Nanobody changes against a Clostridium HNH domain-containing protein

The target was an HNH domain-containing protein from Clostridium.

Target sequence: MKKCRVCGRSSGVELHHIVKRSQCRAMIKAPINHIYLCSDCHRGTKGVHGREGHALDIQLKLALQKELFKLFNKEYYHKDEIEQLLRIDRKDVDMLVKTLRWQQEGYEKIDIIRMCMGGILYSK

Starting nanobody, numbered sequentially rather than by an antibody scheme: QVQLVESGGGLVQVGGSLRLSCVVSGSIKYLPYMGWYRQAPGKRREMVADIGGDDSTNYAGSVKGRFTISRDNAKKTSYLQMNNVKPEDTGVYYCRLTNSNSYWGQGTQVTVSS

Modelled complex:
Amino acid sequence: MKKCRVCGRSSGVELHHIVKRSQCRAMIKAPINHIYLCSDCHRGTKGVHGREGHALDIQLKLALQKELFKLFNKEYYHKDEIEQLLRIDRKDVDMLVKTLRWQQEGYEKIDIIRMCMGGILYSK
Amino acid sequence: QVQLVESGGGLVQVGGSLRLSCVVSGSIKYLPYMGWYRQAPGKRREMVADIGGDDSTNYAGSVKGRFTISRDNAKKTSYLQMNNVKPEDTGVYYCRLTNSNSYWGQGTQVTVSS
């Protein structure tokens, strides 16, 4: 049963992409980027899309970023490892790392996470 | 523009301690990732320690238990406390800031002598 990530109610929940398609297309299908929000937490005044929603949006992004740092616990990853960890296809991985420099060890953890977050890292 | 300036490097005896500082200056409000990296002669630059936007820390296995990374966001400063130093800790230590770009300092030399 799907529950609102913010308030826990299970009625009227909708899928929310923490990192939007316009921020990172490669993350749209990544399960770690998916949460459910009730109507109030999604569209209400203090919901992520509401007039006062910026604080909640940043909270959700910080939580995702923290989970990504836990997920990527090595310094370098090859594309197949990124594919497996994020559960996205190779086309999405290629898109994610397109602008990153390749190294013999793979792609650097911090660059991968930055790209997952839409090209920027968040802080409190 | 954004500048990172390391300080506190120098000569230290095996088993001793040293504290490195990295001051970030320029038009930047947030420090979501700061890291310390080092490069010994003839070797690749390697991560030593980093601290994320939620203050979680990570360490290279070779320094875990001996080095501590911290930061003071009000002073825009990151610190690397180096305890029980070993000869293999010798190298140039670089500070890194990553937000939408990566910025690097010019480095500070640490030399561990017997």

All structures and binding outcomes here were computed, and none was checked by experiment.

Mutant 1. Changing the nanobody's leucine 31 to aspartate and aspartate 50 to leucine greatly reduced predicted binding. Leu31 in CDR1 had only grazed target Ser123, and Asp50 in CDR2 had only grazed target Lys109. The mutant could not be placed reliably on the target. Such light contacts did not explain the loss, and neither change could be blamed alone.

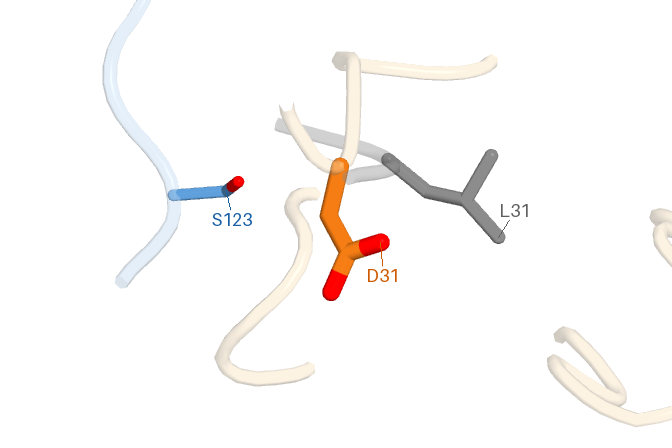
Leucine 31 to aspartate near target Ser123, with the old side chain gray, the new one orange and the target's residues blue. Each close-up shows one of several predicted models, with close polar atoms joined by dashes; the text follows the consensus of the predictions, so the two can differ.

Mutant 2. Threonine 98 to proline, in CDR3, came out far behind the starting design in the prediction. Thr98 had rested against target Ile110 and Leu121, whereas the mutant had no dependable binding position. Proline restricts the backbone and lacks an amide hydrogen, so it may have distorted the stretch beside Asn99, whose backbone hydrogen-bonded to that of target Leu121.

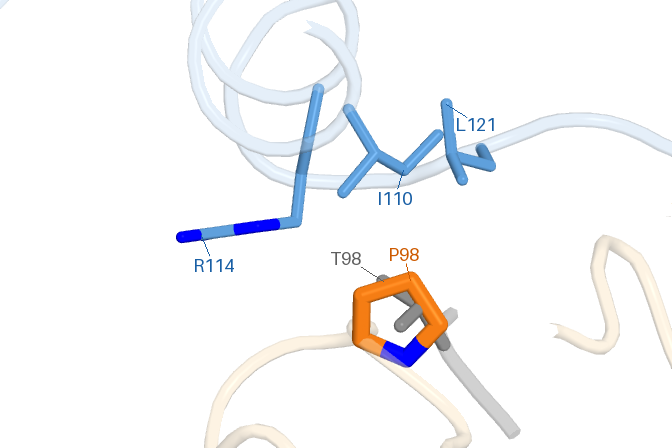
Threonine 98 to proline, with target Ile110, Arg114 and Leu121.

Mutant 3. With threonine 98 to valine and serine 100 to arginine, predicted affinity increased. Val98 kept the contacts with target Ile110 and Leu121 while replacing a hydroxyl with a methyl group, a plausible fit for these hydrophobic neighbors. Arg100 lay against target Ile120, as serine had, and added a backbone hydrogen bond to target Arg114. Either change could have supplied the gain, and both were carried forward in the best design so far.

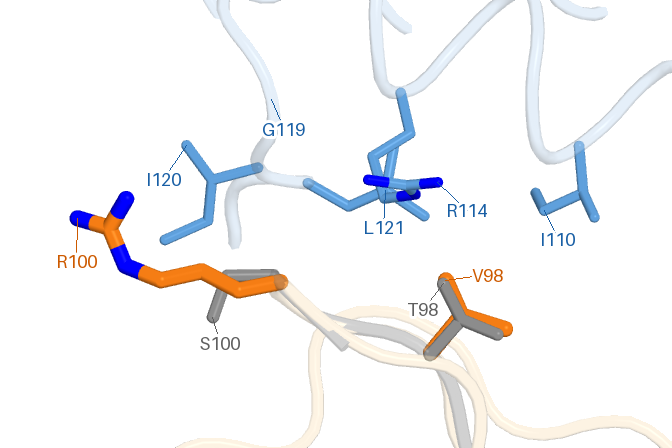
Threonine 98 to valine and serine 100 to arginine, with target Ile110, Arg114, Gly119, Ile120 and Leu121.

Mutant 4. Tyrosine 30 to tryptophan left predicted binding essentially unchanged. The CDR1 tyrosine had brushed target Ser123 and Lys124, and the larger ring brushed only Ser123. Elsewhere, nanobody Asp55 gained a salt bridge with target Lys124, while Pro32 lost its packing against target Tyr122. The extra aromatic surface apparently found little to cover, and Tyr30 stayed.

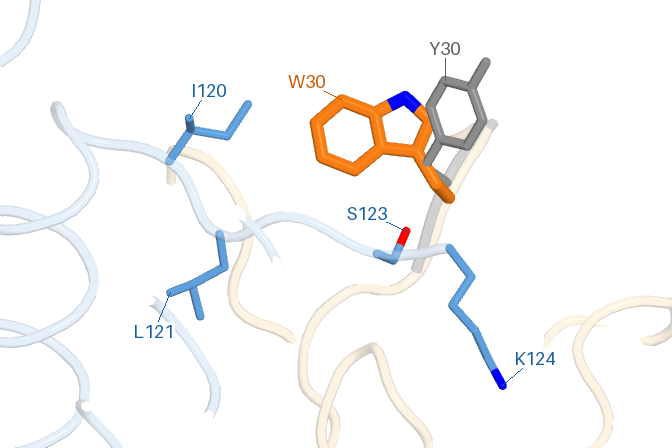
Tyrosine 30 to tryptophan, with target Ile120, Leu121, Ser123 and Lys124.

Mutant 5. The calculation disfavored proline 32 to threonine. This CDR1 proline had sat against Leu121 and Tyr122 in the target's C-terminal loop, but threonine packed against Ser123 instead. The compact, nonpolar ring probably suited Leu121 better, and it may also have held CDR1 in shape.

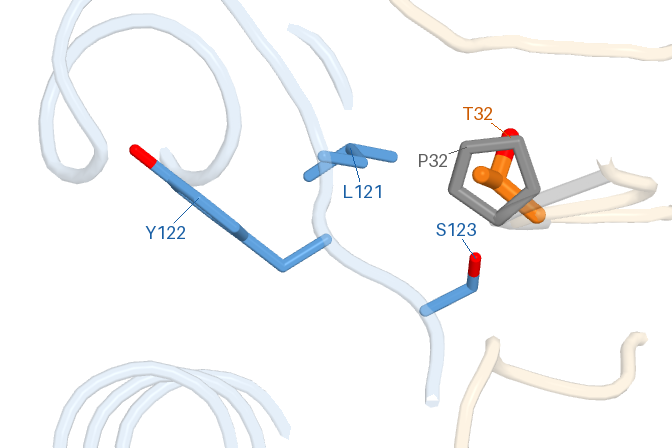
Proline 32 to threonine, with target Leu121, Tyr122 and Ser123.

Mutant 6. Proline 32 to valine together with arginine 100 to tyrosine sharply decreased predicted affinity. No reliable complex emerged to preserve Pro32's contacts with target Leu121 and Tyr122, or Arg100's with target Arg114 and Ile120. Valine lacks proline's backbone constraint and tyrosine is stiffer than arginine, but their effects could not be separated.

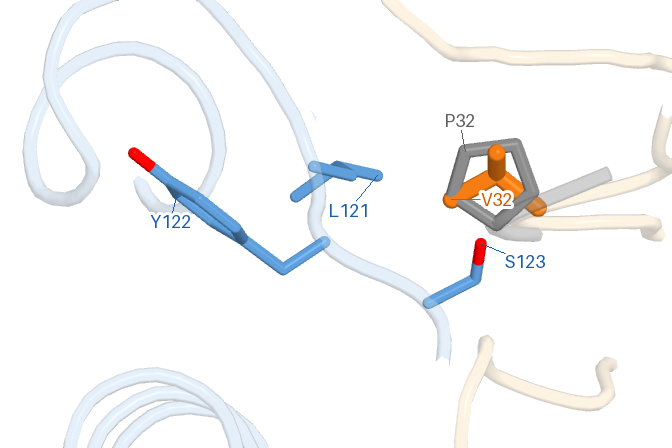
Proline 32 to valine, with target Leu121, Tyr122 and Ser123.

Mutant 7. Arginine 100 to leucine, on its own, fell far behind the best design so far in the prediction. Arginine had provided packing against target Ile120 and the backbone hydrogen bond to target Arg114, while the leucine mutant had no convincing placement. Leucine might seem a natural partner for isoleucine, yet both serine and arginine had been accommodated here, suggesting a preference for a polar end.

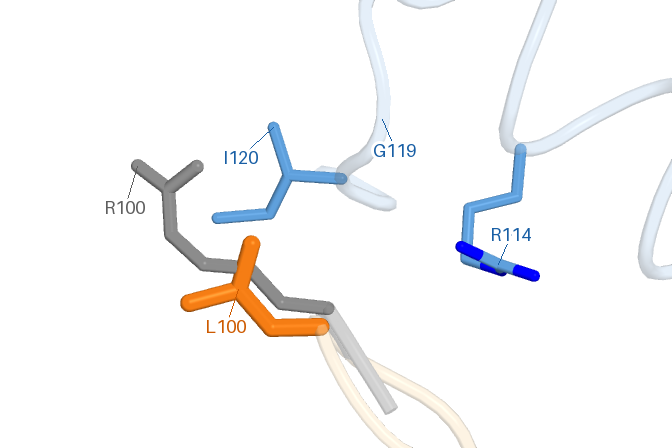
Arginine 100 to leucine, with target Arg114, Gly119 and Ile120.

Mutant 8. Predicted binding was much reduced by leucine 31 to asparagine plus aspartate 54 to asparagine. Leu31 had skimmed target Ser123, and Asn31 skimmed Lys124 as well. In CDR2, Asp54's faint contact with target Lys66 gave way to faint contacts with Leu62, Lys66 and Lys124. Meanwhile, nanobody Pro32 lost its packing against target Leu121 and Tyr122. That shift, or the removal of a negative charge near lysines, could have been responsible.

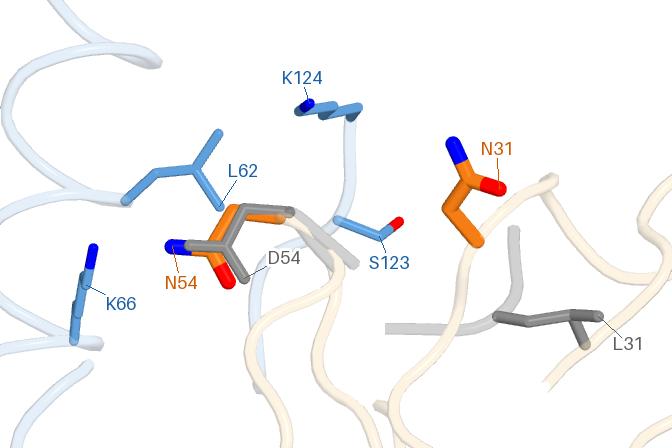
Aspartate 54 to asparagine and leucine 31 to asparagine, with target Leu62, Lys66, Ser123 and Lys124.

Mutant 9. Arginine 100 to lysine made no real difference to predicted affinity. Lysine still lay against target Ile120 but lacked the hydrogen bond to target Arg114. Nanobody Pro32 picked up packing with target Ser123, and Asp55 a salt bridge with target Lys124. The hydrogen bond therefore seemed dispensable, with another long, charged side chain serving about as well. Arg100 was retained.

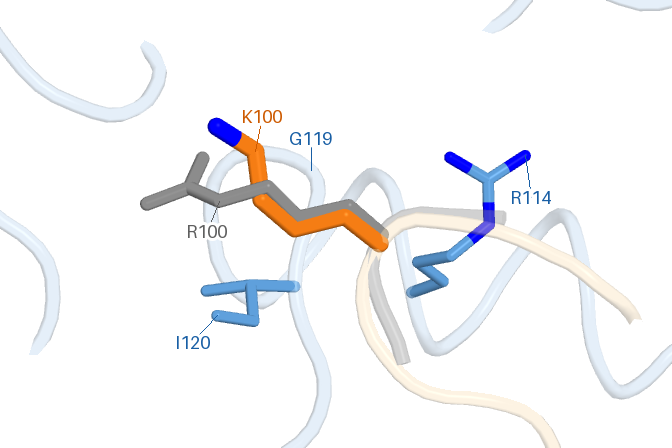
Arginine 100 to lysine, with target Arg114, Gly119 and Ile120.

Mutant 10. Glycine 53 to phenylalanine, in CDR2, improved predicted binding. Glycine had made only glancing contact with target residues Tyr122 to Lys124. The new ring packed against Leu62 and Lys66 on a target helix, as well as Ser123, probably filling space that glycine left empty. Nanobody Tyr30 also settled against target Ser123 and Lys124, and Asp50 formed a salt bridge with target Lys109, although Pro32 lost its packing with Tyr122. This became the best design so far.

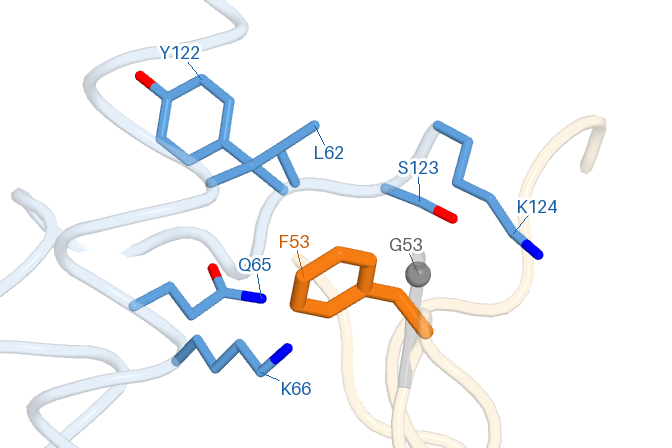
Glycine 53 to phenylalanine, with target Leu62, Gln65, Lys66, Tyr122, Ser123 and Lys124.

Mutant 11. Predicted affinity decreased with aspartate 55 to glutamate. Neither residue made a persistent contact with the target from this CDR2 position, but nanobody Tyr30 lost its packing against target Ser123. Since the charge was the same, the longer side chain may have acted indirectly through loop shape.

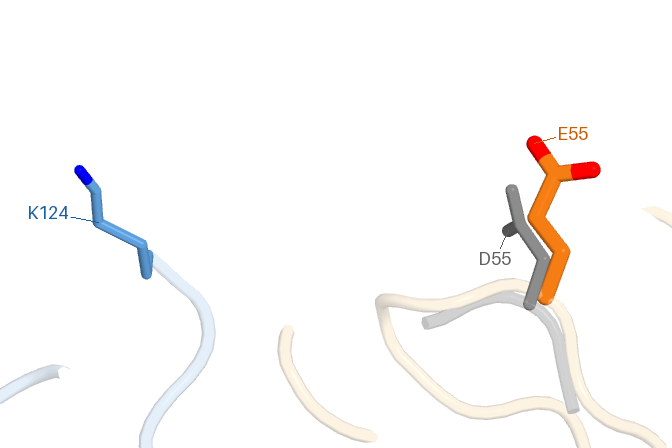
Aspartate 55 to glutamate, with target Lys124.

Mutant 12. Aspartate 54 to glutamine was strongly disfavored by the calculation. In the design containing Phe53, Asp54 formed a salt bridge with target Lys66, and glutamine offered only a neutral hydrogen bond to that lysine. A short, negatively charged side chain appeared to suit the site, though length and charge had changed together.

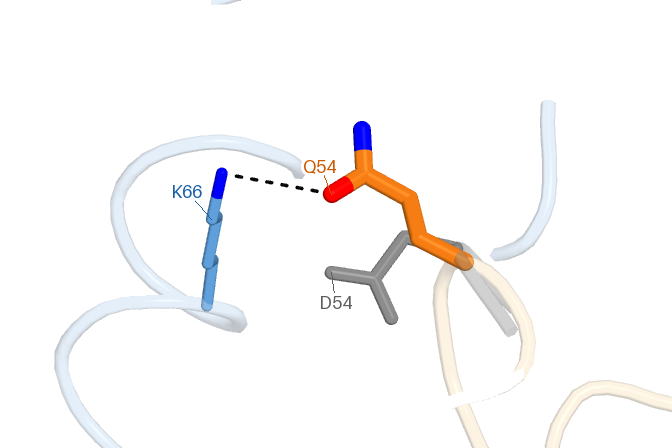
Aspartate 54 to glutamine, with target Lys66.

Mutant 13. Asparagine 99 to glutamine came out level in the prediction and was not kept. The backbone hydrogen bond with target Leu121 survived, as it could without either side chain taking part. Glutamine added packing against target Ile120, while nanobody Asp54 lost its salt bridge with target Lys66. These effects may have cancelled, but the result also suggested that the bridge alone did not explain the large drop in mutant 12.

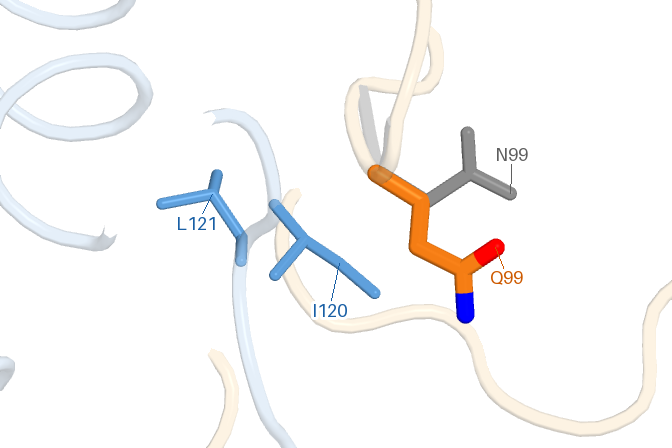
Asparagine 99 to glutamine, with target Ile120 and Leu121.

Mutant 14. Proline 32 to arginine reduced predicted binding severely. Proline had been nestled against target Leu121, and with arginine the nanobody found no trustworthy position. A long, charged side chain was probably a poor match for this nonpolar contact, and, as with threonine, the ring's backbone constraint was gone.

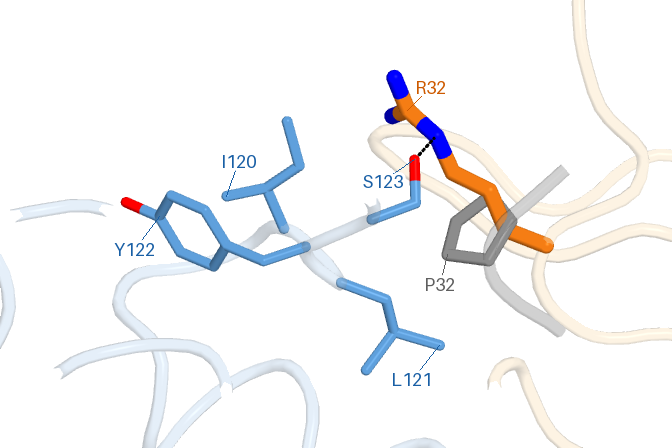
Proline 32 to arginine, with target Ile120, Leu121, Tyr122 and Ser123.

Mutant 15. Combining aspartate 54 to leucine with arginine 100 to glycine put the design far behind in the prediction. The changes removed the charge that paired with target Lys66 and the side chain that lay against target Ile120, and no credible complex remained. Both positions had already been sensitive to single changes, so either could have caused the drop.

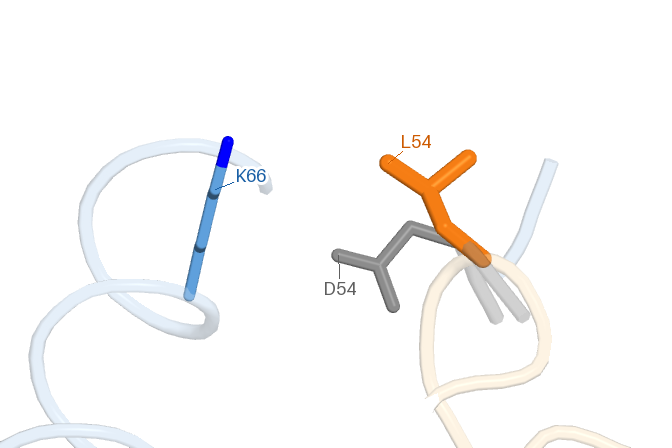
Aspartate 54 to leucine, with target Lys66.

Mutant 16. For leucine 31 to glutamate, predicted affinity decreased. Leucine's light touch on target Ser123 disappeared, glutamate made no lasting contact, and nanobody Tyr30 lost its packing against target Lys124. Leu31 may have mattered mainly by supporting CDR1, which would also fit the losses in the double mutants carrying aspartate or asparagine there.

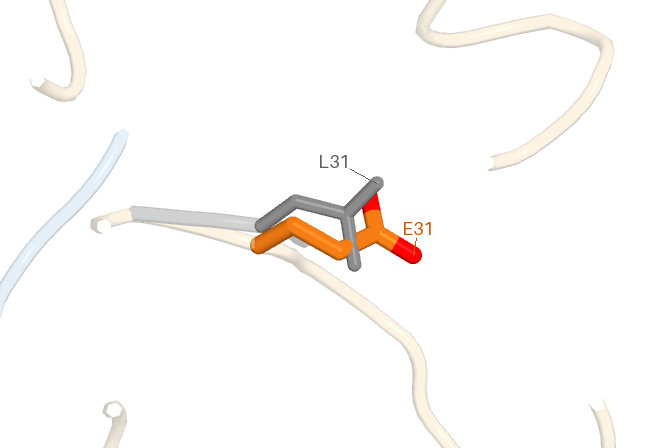
Leucine 31 to glutamate, with no target residue close enough to be drawn.

Mutant 17. Glycine 52 to isoleucine came out ahead of the best design so far in the prediction and was kept. Glycine had made no steady contact from this CDR2 position, whereas isoleucine packed against target Phe69. Nanobody Phe53 now reached Phe69 too, Asp54 packed against target Lys66, and Ser56 hydrogen-bonded to the same lysine. The branched hydrophobic side chain seemed to seat CDR2 more fully on the helix.

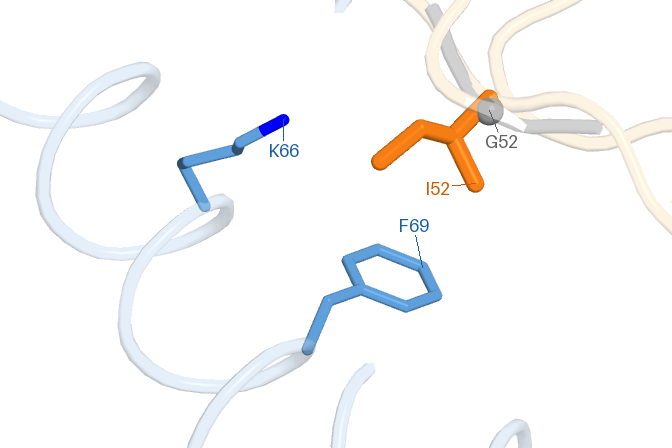
Glycine 52 to isoleucine, with target Lys66 and Phe69.

The best design overall was mutant 17, which carried Ile52, Phe53, Val98 and Arg100. Its interface was modelled with confidence, and its predicted binding was greatly improved over the start.

Final sequence: QVQLVESGGGLVQVGGSLRLSCVVSGSIKYLPYMGWYRQAPGKRREMVADIIFDDSTNYAGSVKGRFTISRDNAKKTSYLQMNNVKPEDTGVYYCRLVNRNSYWGQGTQVTVSS

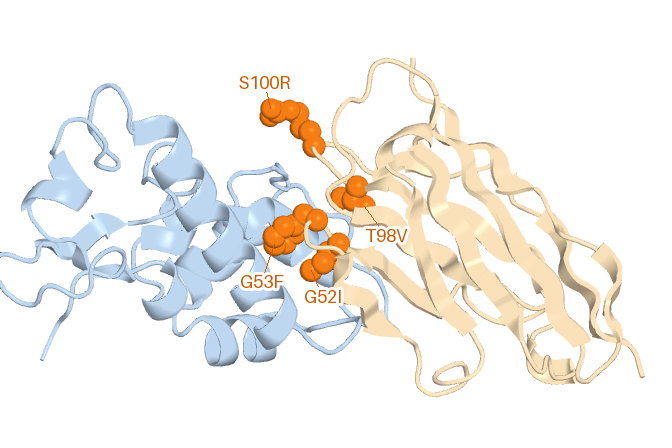
The whole final complex, with the target pale blue, the nanobody pale orange and the side chains that differ from the start as orange spheres.

The predictions favored hydrophobic coverage of the target helix bearing Leu62, Gln65, Lys66 and Phe69. An aromatic ring at nanobody position 53 and a branched aliphatic side chain at 52 each helped, joining Tyr33, which lay against target Phe69 and Ile110. Beside them, the calculation preferred aspartate at 54, facing target Lys66.

Along the target's C-terminal loop, the favored arrangement had proline at nanobody position 32 against Leu121, a small branched residue such as valine at 98 between Ile110 and Leu121, and the backbone of 99 bonded to Leu121. Arginine or lysine at 100 covered target Ile120, and an aromatic residue at 30 bordered Ser123. Salt bridges from nanobody Arg44, Asp50 and Arg96 to target Glu105, Lys109 and Glu108, respectively, and Met47 against target Glu75 completed the modelled interface, although none was tested alone.

The predictions argued against replacing the nanobody's Pro32 or Asp54, putting proline at 98 or leucine at 100, and introducing glutamate at 31 or 55, even though those last positions had little direct contact with the target.